Side-chain swaps in a nanobody against a pentapeptide repeat protein

Our target was the pentapeptide repeat-containing protein from Neosynechococcus sphagnicola.

Target sequence: MLERYAAGERDFSRQQLSGINLSGANLRGAKLAISDLSAADLSYADLRGSDLSGANLNRAKLSQANLQGANLKTANFEGAVLRGANLSQTNLSWATLKAANLFEATLAGAILFETKLSMAVLPDGTCLD

Starting nanobody, numbered sequentially along the chain: QVQLVESGGGSVQAGGSLRLSCAASGTGFILRYMGWFRQAPGKEREGVAALSVLSGKTYYADSVKGRFTVSLDNAKNTVYLQMNSLKPEDTALYYCAAERLSSRRRRFLENPDYWGQGTQVTVSA

This is the structural model for those sequences.
């Protein structure tokens, strides 16, 4: 995957990528719509301006990932670890963050229309019911 | 900490329009509600308009329905109050207010978490 990205490929939509190790990867502008990234390691990855709409990120590791400006509409972040992630300027409409860990994440300018946040750890450390 | 900064107040003749804005800044928060209150001299502070950040649902005092519109620019963390068909009785100090999602009390209209400094709106006959 990363060699293809380095060669200029950007469309990785609808891929089966469960458990993939992409820690620290450069994936700016990658199209990952509807891909299965469950339990993937995306910690410290650069995902700025990427398309993750409808992606399955259940239990993914996204600590310190940079998602600024990403399209996250309808994505599944249930149980994901987003500690210190940059979610500024993202579209999280209809996404689920149920039980996600957002401790110290940034969300400036994020669209949270109909976003599900039950049991999430919020950026200030508060746990929702 | 959340800081709220209002702007757009001023003087206008009856029938005129003004647009207030309120920028929210700070770190470590997600807002549940943003909205506007006002206080005329010698009167109690009253709610004017509010918006749910998560649902987009809007709420208005009966006295301003059809004349005032509250809206949100998510990219700027800024709430607006468009005030049309202004009347002398709309003269007041207008305050921006906000409630955090982490707030344990969902009583925005009674006890918001944060207040701006206020911006004066004066409507002359």
């Amino acid at each position: 995957m990363l060699e293809r990205y380095a060669a200029g490929e950007r469309d990785f939509s609808r891929q089966q990528l469960s458990g993939i190790n992409l820690s620290g990867a450069n994936l700016r502008g990658a199209k990952l719509a509807i891909s299965d990234l469950s339990a993937a390691d995306l910690s410290y990855a650069d995902l700025r301006g990427s398309d993750l709409s409808g992606a399955n990120l259940n239990r993914a590791k996204l600590s310190q990932a940079n998602l600024q400006g990403a399209n996250l509409k309808t994505a599944n972040f249930e149980g994901a670890v987003l500690r210190g992630a940059n979610l500024s300027q993202t579209n999280l409409s209809w996404a689920t963050l149920k039980a996600a860990n957002l401790f110290e994440a940034t969300l400036a300018g994020a669209i949270l229309f109909e976003t599900k946040l039950s049991m999430a750890v919020l950026p200030d450390g508060t746990c929702l019911d | 900490q959340v800081q709220l900064v209002e702007s757009g107040g001023g003087s206008v003749q009856a029938g005129g329009s003004l647009r207030l804005s309120c920028a929210a800044s700070g770190t470590g928060f997600i807002l549940r509600y943003m909205g506007w209150f006002r206080q005329a001299p010698g009167k109690e502070r009253e709610g004017v308009a509010a918006l749910s950040v998560l649902s987009g649902k809007t709420y208005y005092a009966d006295s301003v329905k059809g004349r005032f519109t509250v809206s949100l620019d998510n990219a700027k963390n800024t709430v607006y109050l468009q005030m049309n068909s202004l009347k002398p009785e709309d003269t007041a100090l207008y305050y921006c207010a906000a409630e955090r999602l982490s707030s344990r009390r969902r009583r925005f209209l009674e006890n918001p978490d944060y207040w701006g400094q206020g911006t004066q709106v004066t409507v002359s006959a």

The structures here were computer models, and every effect on binding was predicted from them rather than measured.

The first step was L101D+S102H, in the nanobody's CDR3 loop, and it was expected to reduce affinity sharply. In the starting design, L101 lay against the target's L122 and L128, while S102 hydrogen-bonded to the target's D124 and rested on its T126. The variant could not be placed on the target with confidence. Putting a charged aspartate among leucines was a plausible cause, though the histidine may have contributed. The starting design remained the parent sequence, meaning the best so far, on which the next swap was made.

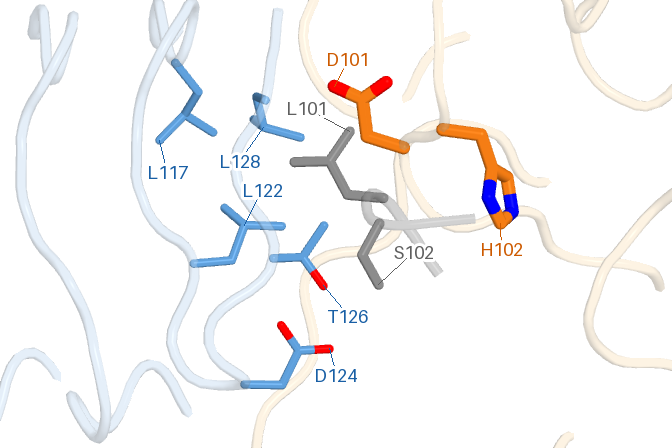
L101D+S102H near target L122, D124, T126 and L128, with old side chains in gray, new ones in orange and target residues in blue. Only one of the repeated predictions is pictured each time, with dashes for its possible hydrogen bonds; some don't hold up in repeat predictions, and the text doesn't count them.

Next came I30K, in CDR1, and here too a large loss of affinity was expected. The isoleucine had nestled against the target's L107 and P123, and with lysine no reliable binding arrangement emerged. Those nonpolar neighbours could offer a charge nothing in exchange for the water it would shed, which probably explained the loss. I30 stayed.

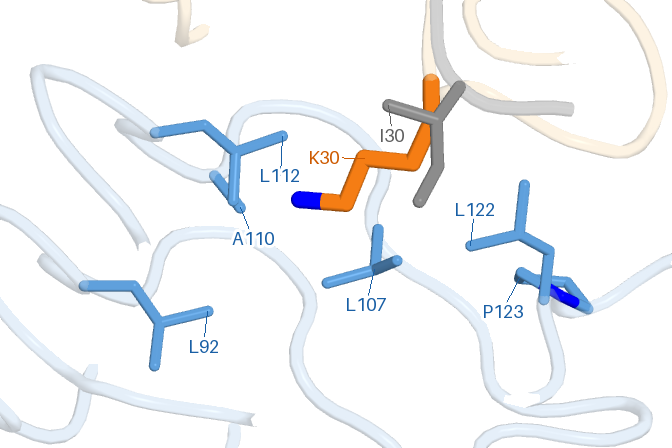
I30K, with the variant laid onto the earlier design's pose, among target residues including L107, L112, L122 and P123.

Back in CDR3, L101F+S102N was expected to reduce affinity greatly. This pair kept position 101 hydrophobic and position 102 polar, yet the model was again unsure where the nanobody belonged. Perhaps a ring fitted poorly between the target's L122 and L128, or asparagine could not reproduce serine's bond to the target's D124. Neither swap was kept.

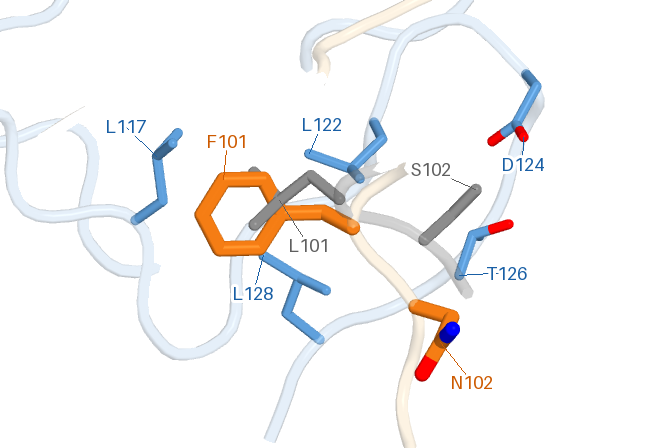
L101F+S102N beside target L117, L122, D124, T126 and L128.

The following step, S55L+L101Y, joined a CDR2 swap to a CDR3 swap, and expected affinity fell steeply. The nanobody's S55 had only grazed the target's F113 and E114, whereas its L101 had been well seated against leucines. That made the bulky tyrosine the likelier suspect, but with two swaps and no trustworthy model of the complex, it remained a suspicion. The parent sequence was unchanged.

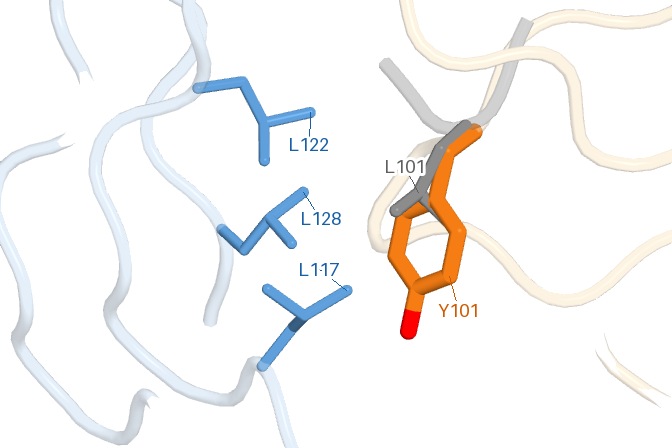
The L101Y swap with target L117, L122 and L128.

Then came G56W+S103R, again in CDR2 and CDR3, which was expected to enhance affinity greatly. Glycine had hardly reached the target's F113, but tryptophan spread its broad ring against both that residue and the target's I111. Serine had had no lasting partner, whereas arginine lay along the target's D129, formed a salt bridge with it, and hydrogen-bonded to the backbone of the target's C127. Meanwhile the nanobody's S102 let go of the target's D124 and T126. Both longer side chains seemed to reach unused surface with suitable chemistry, so we could not credit either alone. The pair entered the parent sequence.

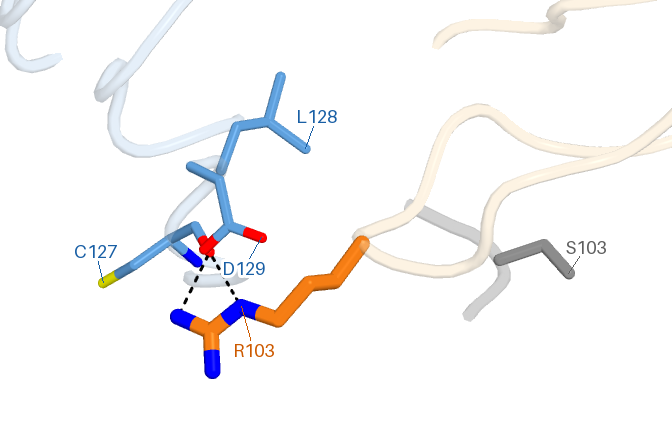
S103R, with the old binder laid onto the new pose, beside target C127, L128 and D129.

On that background, L54F in CDR2 was expected to enhance affinity further. Leucine had touched the target's L112, and phenylalanine extended the contact to the target's T115 and L117, preserving a hydrogen bond between its own backbone and that of target E114. Elsewhere, the nanobody's V53 settled against target L112, and its R103 against target L128. The ring apparently covered this largely hydrophobic patch more fully, and it was carried forward.

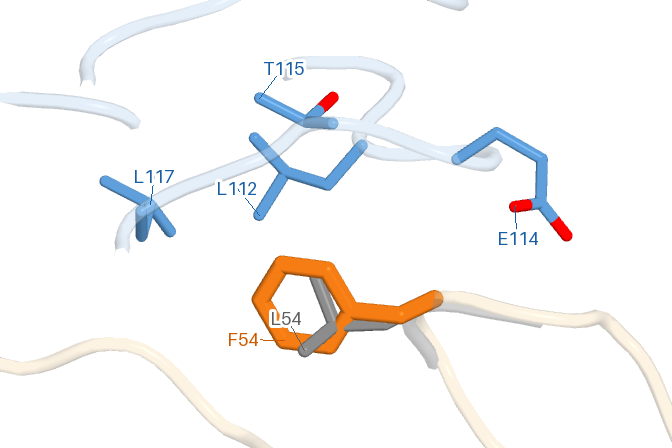
L54F with target L112, E114, T115 and L117.

The same exchange in CDR3, L101F, was expected to reduce affinity severely. The ring kept contact with the target's L128 but traded the target's L122 for its L117. Here we had a swap at position 101 in isolation, and it suggested that shape mattered as well as hydrophobicity, with branched leucine fitting where a flat ring did not. That agreed with the earlier pairs that put a ring here. L101 was retained.

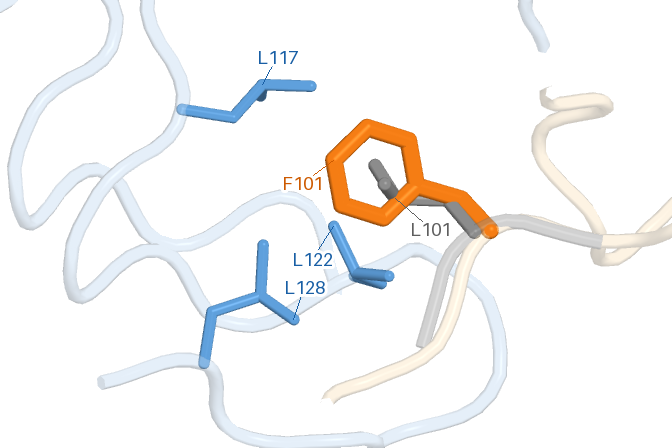
L101F among target L117, L122 and L128.

With R107F, farther along CDR3, affinity was expected to stay about the same. Neither arginine nor phenylalanine held any steady contact with the target, which was presumably why so drastic a change in chemistry mattered so little. The parent sequence stood.

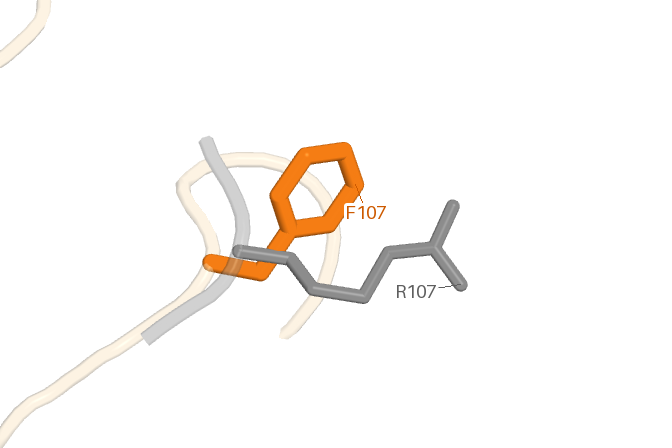
R107F, with no target residue close enough to be drawn.

G28A, in CDR1, was likewise expected to leave affinity essentially unchanged. Glycine had only skimmed the target's P123 and D124. With alanine, a backbone-to-backbone hydrogen bond formed to that aspartate, while the nanobody's R103 slipped off the target's L128. The gain and loss may have cancelled, or both may have been minor. The alanine was not adopted.

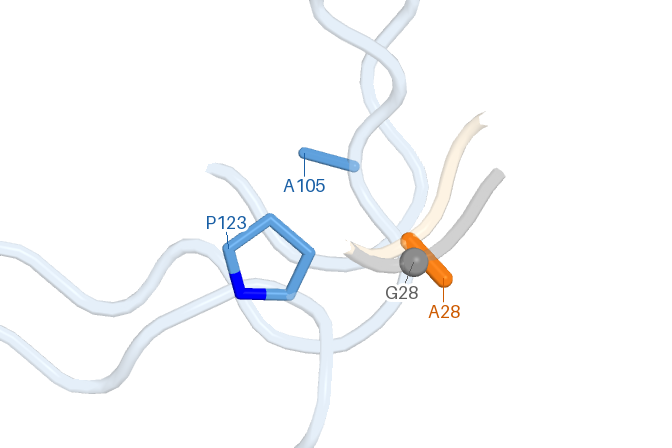
G28A beside target A105 and P123.

The next step combined F54L+L101V and was expected to reduce affinity. Back as leucine, position 54 kept its backbone bond to the target's E114 but lost its hold on the target's L112, T115 and L117. The nanobody's V53 also left target L112, although its I30 picked up target L117. Valine at 101 still met the target's L122 and L128. Since this step undid an earlier predicted gain, losing the ring was the simplest explanation, though a cost from the shorter valine could not be excluded. Both swaps were dropped.

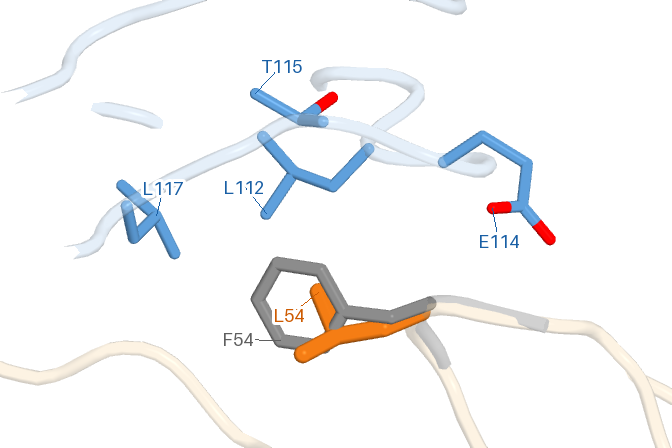
The F54L swap with target L112, E114, T115 and L117.

G28Y+R107F, spanning CDR1 and CDR3, was expected to enhance affinity. Where glycine had offered almost nothing, tyrosine leaned on the target's E104 and P123, and aromatic rings often stack well on proline. The nanobody's F107 still found no steady partner. Because R107F alone had made no clear difference, the tyrosine most likely supplied the benefit. Both swaps passed into the parent sequence.

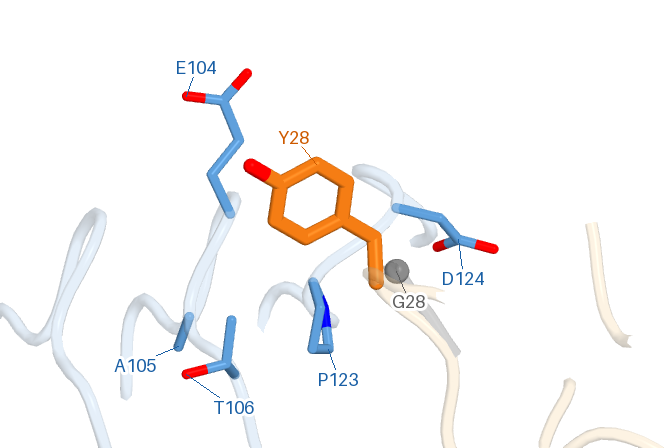
The G28Y swap beside target E104, A105, T106, P123 and D124.

For S102F, in CDR3, the expectation was a large reduction in affinity. Serine by then only brushed the target's L128, and phenylalanine did the same, so the contacts did not explain the result. One possibility was that a bulky group disturbed the loop between the nanobody's L101 and R103, both of which engaged the target. The serine stayed.

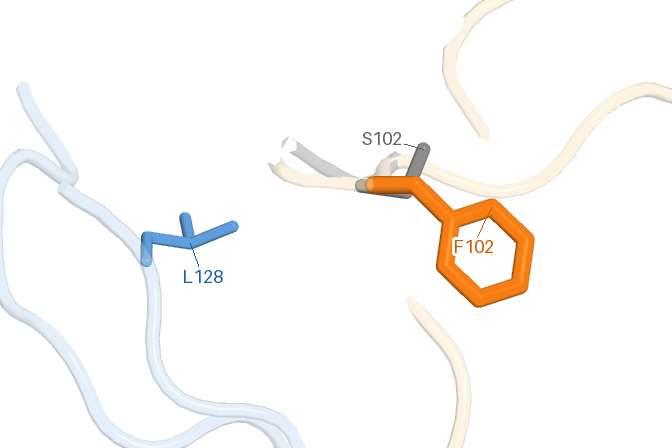
S102F next to target L128.

Returning to CDR2, F54I was expected to reduce affinity. The backbone bond to the target's E114 survived, but the side-chain contacts with its L112, T115 and L117 disappeared, and the nanobody's V53 again came away from target L112. Isoleucine thus behaved much as leucine had, apparently lacking the reach and flat surface of the ring. The parent sequence kept F54.

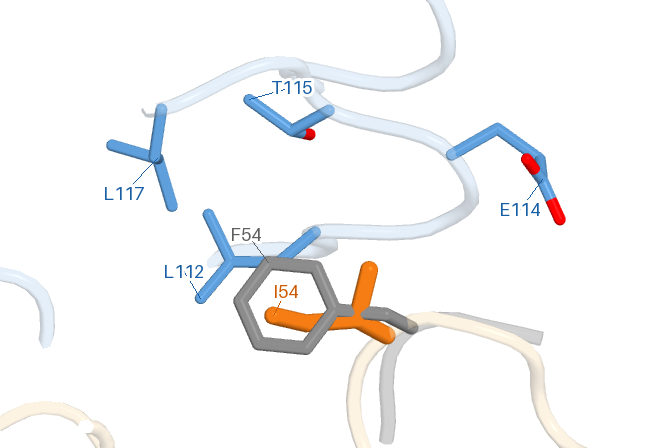
F54I with target L112, E114, T115 and L117.

I30L+F54Y, in CDR1 and CDR2, was expected to reduce affinity by a wide margin. Leucine at 30 touched the target's L107 and P123, just as isoleucine had. Tyrosine at 54 kept the backbone bond and the target's L112 and L117, losing only its T115. Such modest changes hardly accounted for so large an effect. The added hydroxyl may have sat badly on a nonpolar patch, or the altered branching at 30 may have spoiled a close fit, and we could not tell which. Neither was carried forward.

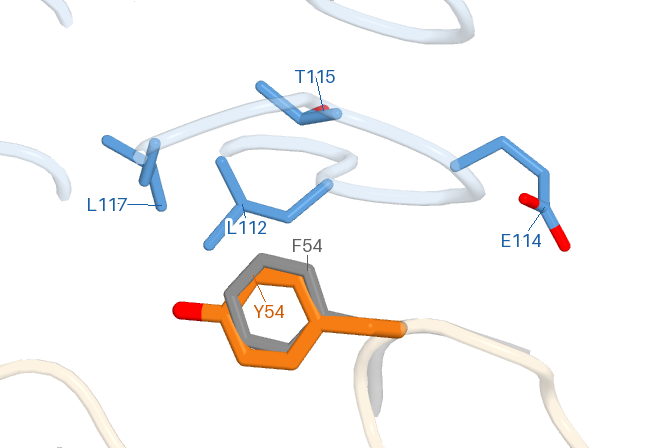
The F54Y swap with target L112, E114, T115 and L117.

With V53M+R100E, in CDR2 and CDR3, affinity was expected to fall. Valine had sat against the target's L112, whereas methionine made only glancing contact with that residue and the target's F113. Arginine had formed a salt bridge with the target's D124 and a hydrogen bond with its T126, while glutamate brought a negative charge close to that same aspartate. The nanobody's S102 regained target D124 and T126, but its R103 lost the bond to target C127 and no longer lay along target D129. Repulsion and looser packing could both have contributed, and the pair was set aside.

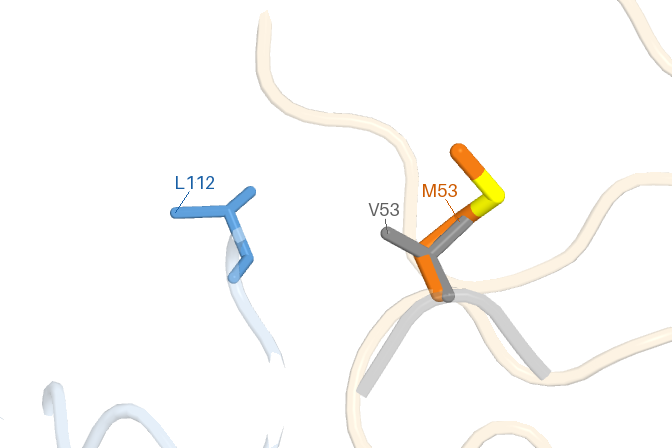
The V53M swap beside target L112.

The best design overall therefore carried G28Y+L54F+G56W+S103R+R107F. Together these swaps were expected to enhance affinity greatly over the start, and the interface was modelled with confidence.

Its sequence was: QVQLVESGGGSVQAGGSLRLSCAASGTYFILRYMGWFRQAPGKEREGVAALSVFSWKTYYADSVKGRFTVSLDNAKNTVYLQMNSLKPEDTALYYCAAERLSRRRRFFLENPDYWGQGTQVTVSA

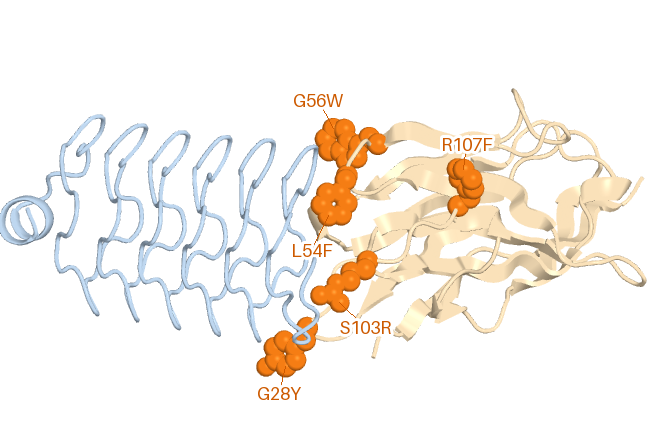
The whole final complex, with the target in pale blue, the nanobody in pale orange and the side chains that differ from the start as orange spheres.

So what did this target want from a binder? The predictions favored aromatic side chains at particular places in CDR1 and CDR2: tyrosine at 28 against the target's E104 and P123, phenylalanine at 54 across its L112, T115 and L117, and tryptophan at 56 on its I111 and F113. They favored keeping branched aliphatic residues elsewhere, with I30 on the target's L107 and P123, V53 on its L112, and L101 on its L122 and L128. In CDR3, arginines at 100 and 103 suited the target's acidic D124 and D129, although W56 and R103 were only ever introduced together. The framework helped as well, with N74 against target I111 and the backbone of A75 bonded to target Q89, while position 107 seemed indifferent.

The predictions went against a lysine at 30, a ring at 101 or 102, and a smaller aliphatic residue at 54. On the less certain evidence of paired swaps, they also discouraged acidic residues at 100 or 101, and even the conservative combination of leucine at 30 with tyrosine at 54. Added bulk appeared to raise predicted affinity where it reached new target surface without spoiling a fit that was already there.